# Minibinder variants against 2-C-methyl-D-erythritol 2,4-cyclodiphosphate synthase

Target sequence: MIRIGQGFDVHQLVPQRPLIIGGVTLPYEKGLLGHSDADVLTHAIIDAILGAAGLGDIGQLFPETDPQFKNANSVNLLKKVNEKVGRSGFTIGNIDCTILAEEPKMSPYLAEMKKNLAASCHLAVTQVNIKATTMETMGFVGKKEGIGAIAVALLEK

Starting binder: GSSSYDFEGLSEEEELELLQREALDRAARAEARGDPFEAAAHDMLYDVVTRYMDDPNSSPVEAMEEGMKTFAENMKEFERRR

In silico complex, binder last:
């Protein structure tokens, strides 16, 4: 039996915050705004996994109004999500995702992101595929106002 | 947002059909709200599930790859037409 879920997330780019994506701190003049570390890629993956499992979404499990999640490390949240879906009888089979960002270039950091995310879920790196694209100057991503991410997850039971 | 639903008591085929129906409904609601990113995300899920159901002997990983491949191009095409 298979389950398929998707997740997507967007965060505003702002000065004076670190840019953290897939657990990697990228050199850039801006970072993403959020209650947690605002790791947009890891958030999208969490939502895809939870959606496939029928276990809600990131906001239900880790509310932004809860001070215990202020500045939370999103990769650690992903570890908790993997444990939760495992206790429900699921195994993660595959994760495929795309980062939507005009800047900075993602390609030098994708391998490290993949290693972080795969390790968090006890997956082989071949079970996590990460792509990045610009929006060719169009929309909020192309205008450098924010970064988006989308993920799809395959779970098996 | 995510795709979440109660699959209790459904067969695999019934779960996949429910997921298709929910994805279409959520895409339509997102489009009505003027949220093309959310609409495209739900449309991608619909596409992935449909590809797997049309050929269940194929790899679901391949269906995921094909659905994701077109997502970014669909978003760019949407922005070009605005």
């Amino acid at each position: 039996m298979i389950r398929i879920g998707q997740g997507f997330d967007v965060h505003q780019l702002v000065p004076q915050r670190p840019l953290i994506i897939g657990g990697v701190t990228l050199p850039y003049e801006k970072g993403l705004l959020g209650h947690s570390d605002a790791d947009v890629l890891t958030h999208a993956i969490i939502d895809a996994i939870l959606g496939a499992a029928g276990l809600g979404d990131i906001g239900q499990l880790f509310p932004e109004t809860d001070p215990q999640f202020k500045n939370a490390n999103s990769v650690n949240l992903l570890k908790k999500v993997n444990e939760k879906v495992g206790r429900s009888g699921f195994t993660i089979g595959n994760i495929d995702c795309t980062i939507l960002a005009e800047e900075p270039k993602m390609s030098p950091y994708l391998a490290e992101m993949k290693k972080n995310l795969a390790a968090s879920c006890h997956l082989a790196v071949t079970q996590v595929n990460i792509k990045a694209t610009t929006m060719e100057t169009m929309g909020f991503v192309g205008k450098k106002e924010g970064i988006g991410a989308i993920a799809v997850a395959l779970l098996e039971k | 947002g995510s795709s979440s639903y109660d699959f209790e008591g459904l067969s695999e085929e019934e779960e996949l059909e429910l997921l298709q129906r929910e994805a279409l409904d959520r895409a339509a609601r997102a489009e009505a709200r003027g949220d093309p990113f959310e609409a495209a995300a739900h449309d991608m899920l619909y596409d992935v599930v449909t590809r797997y159901m049309d050929d269940p002997n194929s790899s679901p990983v391949e269906a995921m790859e094909e659905g994701m491949k077109t997502f970014a191009e669909n978003m760019k095409e949407f922005e070009r037409r605005r």

The target was 2-C-methyl-D-erythritol 2,4-cyclodiphosphate synthase from Enterococcus faecalis. Helices 2 and 3 of the 82-residue binder lay across a largely hydrophobic face of the target's strands, including I2, I4, F8, I150, V152 and L154, with polar Q6 among them. Helix 3 also reached the target loop carrying M135, E136 and M138.

All structures and outcomes here were computed predictions, untested by experiment. Each round was compared with the parent, the best design up to that point. Below, residues belong to the binder unless marked as the target's.

## 1. S3D, F37Y, L45V

Versus the parent, the variant with S to D at position 3, F to Y at 37 and L to V at 45 was predicted to be an equally good binder. In the N-terminal loop, D3 gave up serine's hydrogen bonds to the backbone of target Q6. On helix 2, Y37 stayed on target F8 while trading target V10 and L100 for F140, and V45 still covered target I4 and Q6. E38 gained a hydrogen bond to target Q6, so gains may have balanced losses.

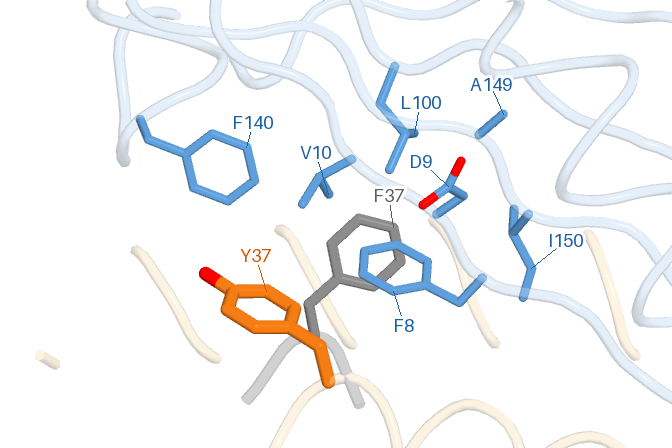
F37Y, with the old side chain gray, the new one orange and target residues, including F8, V10, L100 and F140, blue. The close-ups each come from a single predicted structure, whose polar contacts are dashed; some don't hold up in repeat predictions, and the text doesn't count them.

## 2. E22R

This round looked at E to R at position 22, and the predicted call was no change in binding. The helix 1 glutamate had made no lasting contact, and arginine only grazed target G51, apparently too little to matter.

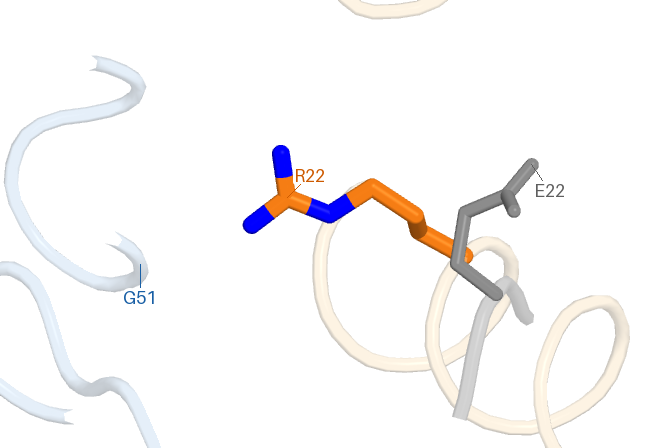
E22R beside target G51.

## 3. E22R, E38Q, L45V, E65A

Substituting E to R at position 22, E to Q at 38, L to V at 45 and E to A at 65 left a stronger predicted binder. On helix 2, E38 had rested against target F8, whereas Q38 hydrogen-bonded to that residue's backbone and to target Q6. An amide both donates and accepts hydrogen bonds, which may suit this spot.

V45 kept target I4 and Q6, R22 brushed target I4, G51 and A52, and position 65 remained at the fringe of target D96. No substitution could be credited alone, and all four went into the new parent.

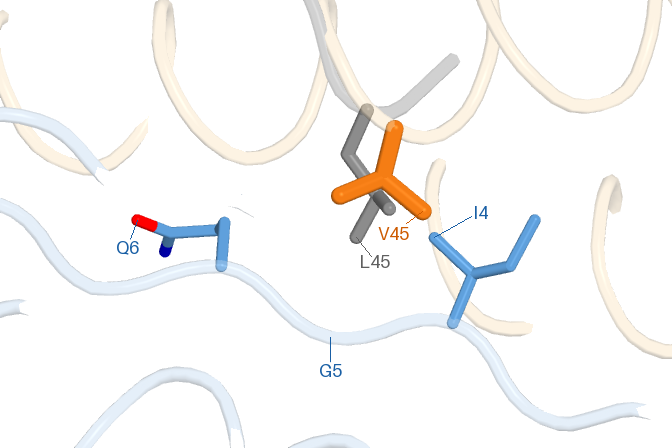
L45V with target I4, G5 and Q6.

## 4. F37V

With F to V at position 37, binding dropped, per the model. Phenylalanine had lain against target F8 and F140, while valine reached only the former, and Q38 lost its backbone hydrogen bond. A small branched side chain probably covered this aromatic patch less well than a ring.

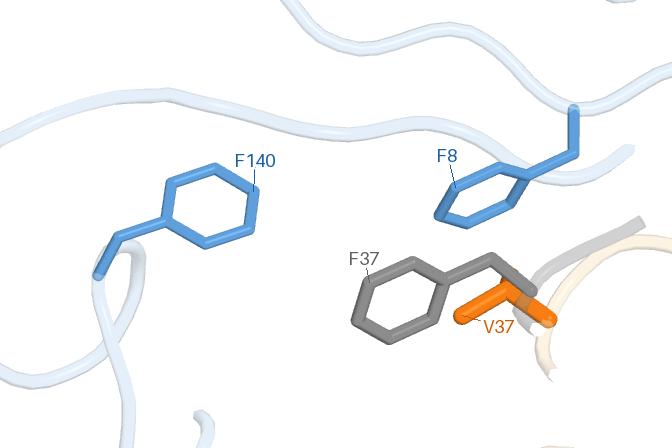
F37V with target F8 and F140.

## 5. R80Y

The variant with R to Y at position 80 was predicted to bind worse. Both side chains met target M138 from the end of helix 3, but M68 and F71 lost some packing on the strands. Removing a positive charge near target E136 may have contributed, although this parent showed no salt bridge from R80.

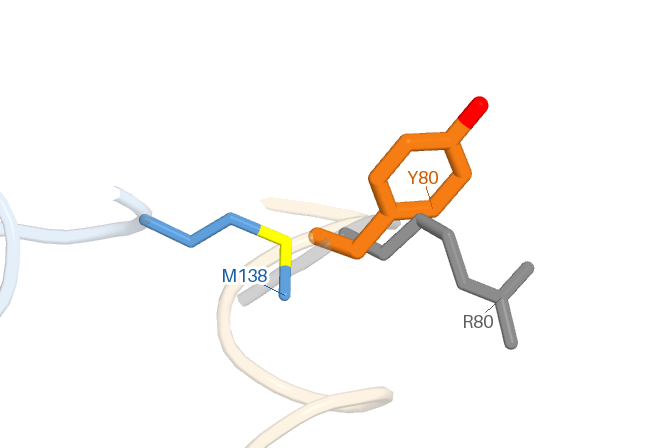
R80Y next to target M138.

## 6. H42A

The sequence containing H to A at position 42 was predicted to bind far more loosely. The helix 2 histidine had both pressed against and hydrogen-bonded to target Q6, and alanine did neither. Q38 also lost its hydrogen bonds, and A41 its contact with target Q6, suggesting that histidine organized this polar cluster.

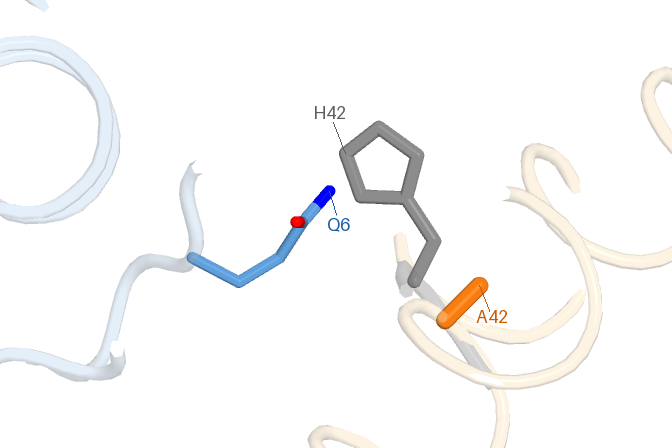
H42A with target Q6.

## 7. F37L, V45L, V61T, M64Y

Against the parent, the variant with F to L at position 37, V to L at 45, V to T at 61 and M to Y at 64 was modelled as a much weaker binder. It could not be placed reliably on the target. In the parent, M64 had fitted against target N94, V152, A153 and L154, where a rigid tyrosine might crowd. The other three positions had also touched the strands, so the cause stayed unresolved.

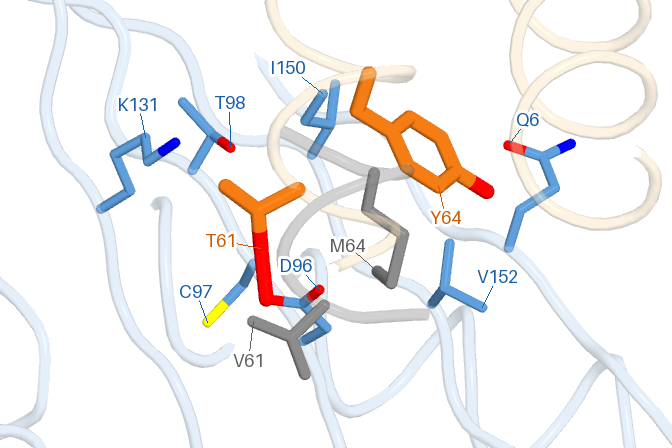
M64Y and V61T, with the old binder laid onto the new pose, near target D96, T98, I150 and V152.

## 8. F7Y

For F to Y at position 7, the predicted call was slightly reduced binding. The loop phenylalanine had leaned on target R3, but tyrosine found no stable partner, and H42 lost its hydrogen bond to target Q6. The added hydroxyl may have shifted the loop.

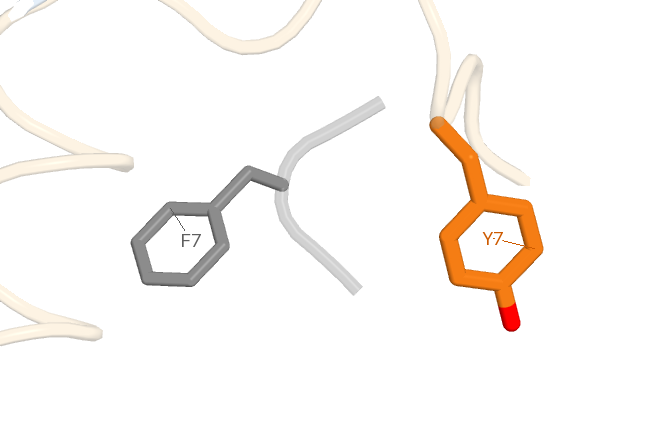
F7Y, with the old binder overlaid on the new pose and no target residue close enough to draw.

## 9. R22Y, V45Y, M68H

Changing R to Y at position 22, V to Y at 45 and M to H at 68 left a far weaker predicted binder. Its placement was too uncertain to read contacts from. V45 had sat on target I4 and Q6, and M68 on target C97, T98 and I150 through V152. Rings may have fitted these sites poorly, though no substitution was isolated.

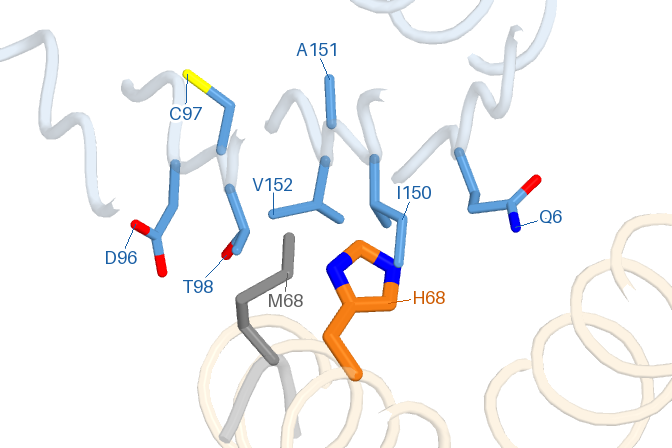
M68H among target residues including C97, T98, I150 and V152.

## 10. G67A

When G to A at position 67 was tried, modelled binding held steady. Neither residue engaged the target from this helix 3 position. Q38 lost its bond to the target F8 backbone without evident net cost.

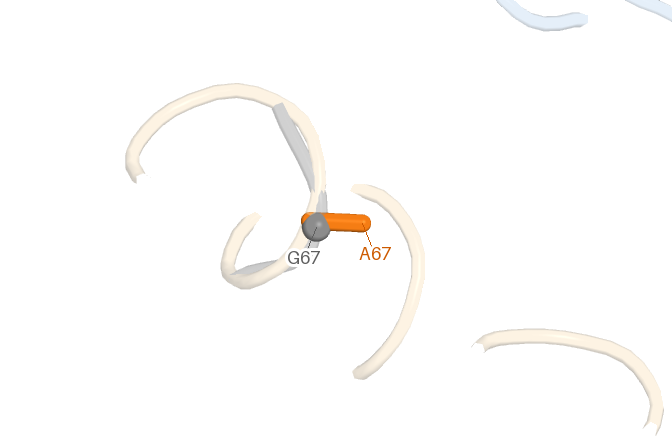
G67A, with no target residue near enough to show.

## 11. F37Y, S58M, P60M, M68R

The variant with F to Y at position 37, S to M at 58, P to M at 60 and M to R at 68 was predicted to bind about equally well. R68 formed a salt bridge with target D96 and a hydrogen bond to target T98, but left the target's hydrophobic I150 to V152 stretch and approached the like charge of target K131. These effects may have cancelled. M60 added target I4, Y37 kept target F8, and M58 stayed clear. The round 3 design remained the parent.

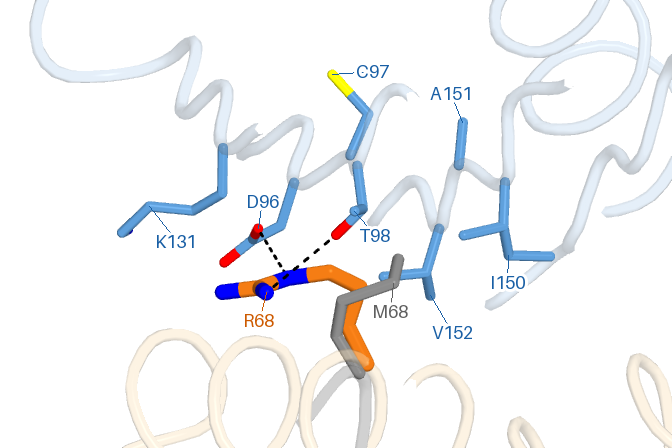
M68R with target D96, T98, K131 and neighboring strand residues.

## 12. H42A, V45Q, M64G, K76A

The sequence containing H to A at position 42, V to Q at 45, M to G at 64 and K to A at 76 was computed to bind far more loosely. No dependable pose emerged. The substitutions stripped side chains from target Q6, the target patch around V152 and the target M135 loop, and made a hydrophobic contact polar. H42A alone had been very costly, so the others' share was unclear.

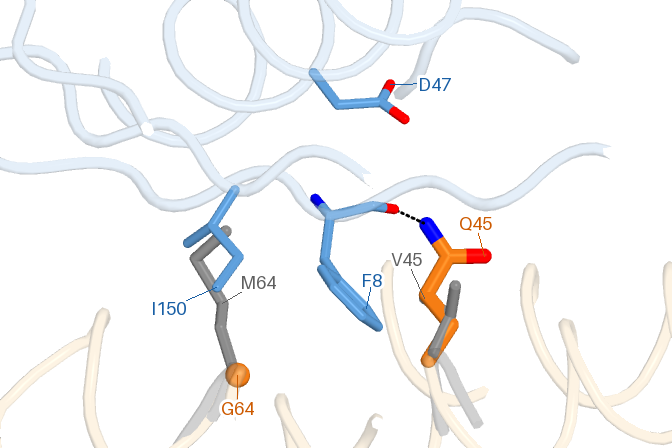
M64G and V45Q, with the old binder superposed on the new pose, alongside target F8, D47 and I150.

## 13. S3D

Versus the parent, the variant with S to D at position 3 was predicted to be a slightly stronger binder. Serine had no persistent contact in this parent, and aspartate only skimmed target G54. Meanwhile R22 and R26 gained hydrogen bonds to the backbone of target A52 and G51, respectively, so any benefit may have been indirect. D3 was carried forward.

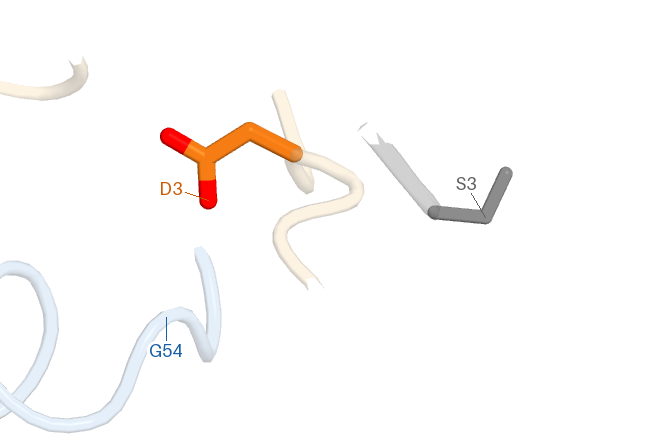
S3D near target G54, with the old binder laid onto the new pose.

## 14. R26T

This round looked at R to T at position 26, which was predicted to reduce binding sharply. Arginine had reached from helix 1 to the backbone of target G51, and threonine made no contact. L19 and V45 also came away from target I2 and I4, respectively. Shorter reach and threonine's poorer fit in helices may both have mattered.

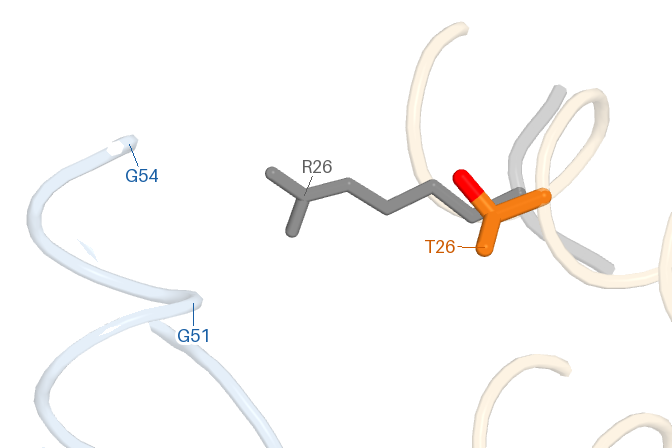
R26T with target G51 and G54.

## 15. P60M

P to M at position 60 left a slightly stronger predicted binder. At the start of helix 3, proline had touched only target L154, while methionine also reached target I4. That added hydrophobic coverage plausibly outweighed the loss of Y52's contact with target I2. M60 joined the parent.

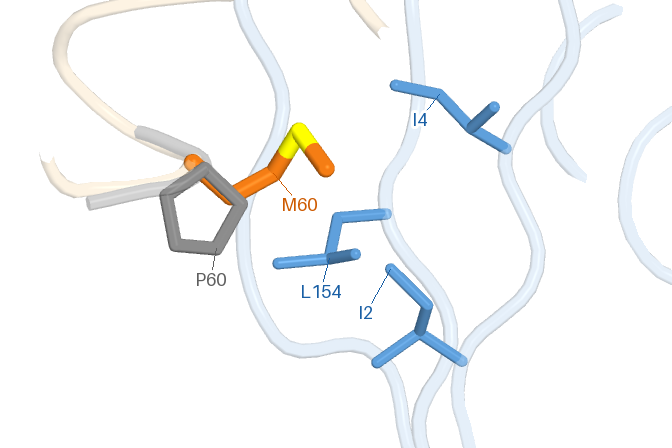
P60M with target I2, I4 and L154.

## 16. K76A

With K to A at position 76, binding fell steeply, per the model. The helix 3 lysine had hydrogen-bonded to target T133 and stretched along target M135, E136 and M138. Alanine offered only a backbone hydrogen bond to target T137. Holding this loop seemed to require a long side chain with a polar tip.

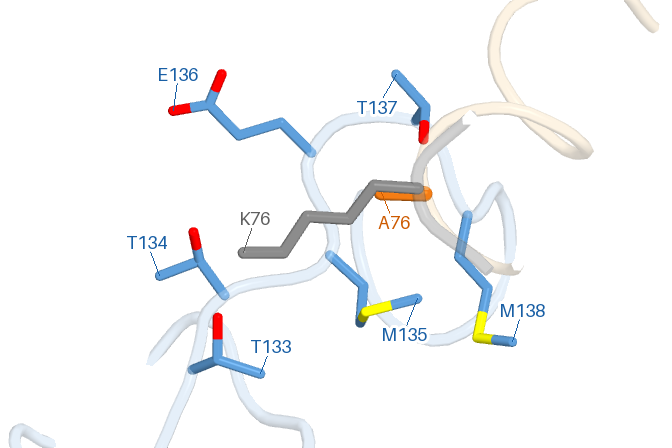
K76A beside target T133 through M138.

## 17. S4D, F37Y, A72I

The variant with S to D at position 4, F to Y at 37 and A to I at 72 was predicted to bind better. On helix 3, I72 reached target T98, which alanine had not, while M68 let go of it. Y37 stayed on target F8, and D4 made no lasting contact, although D3 settled against target G54. Filling space over target T98 was a plausible but unisolated explanation. All three substitutions were kept.

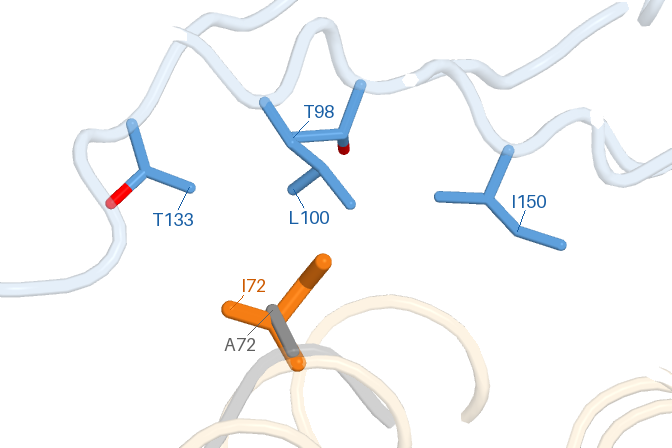
A72I with target T98, L100, T133 and I150.

## Final design and what the predictions favored

The round 17 variant ranked best overall, far above the start, with a confidently predicted interface. It carried S3D, S4D, E22R, F37Y, E38Q, L45V, P60M, E65A and A72I.

Final binder: GSDDYDFEGLSEEEELELLQRRALDRAARAEARGDPYQAAAHDMVYDVVTRYMDDPNSSMVEAMAEGMKTFIENMKEFERRR

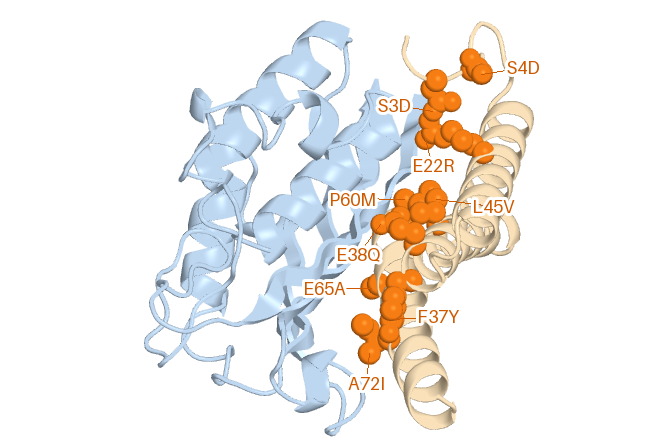
The final complex, with the target pale blue, the binder pale orange and side chains that differ from the start as orange spheres.

The predictions favored hydrophobic cover over the target's strands, supplied by M44, V45, M60, V61, M64, M68, F71 and I72, with an aromatic ring, F or Y, at position 37 against target F8. Target Q6 called for hydrogen-bonding partners, above all H42, accompanied by Q38. At the edges, the favored side chains were long and basic: R26, alongside R22, toward the backbone of target G51 and A52, and K76 and R80 toward the loop around target E136.

The predictions argued most strongly against shortening R26, H42 or K76, plainly against valine at 37 or tyrosine at 80, and mildly against tyrosine at 7. Combinations that put rings at 45, 64 or 68 also fared very poorly, although no single substitution among them could be blamed.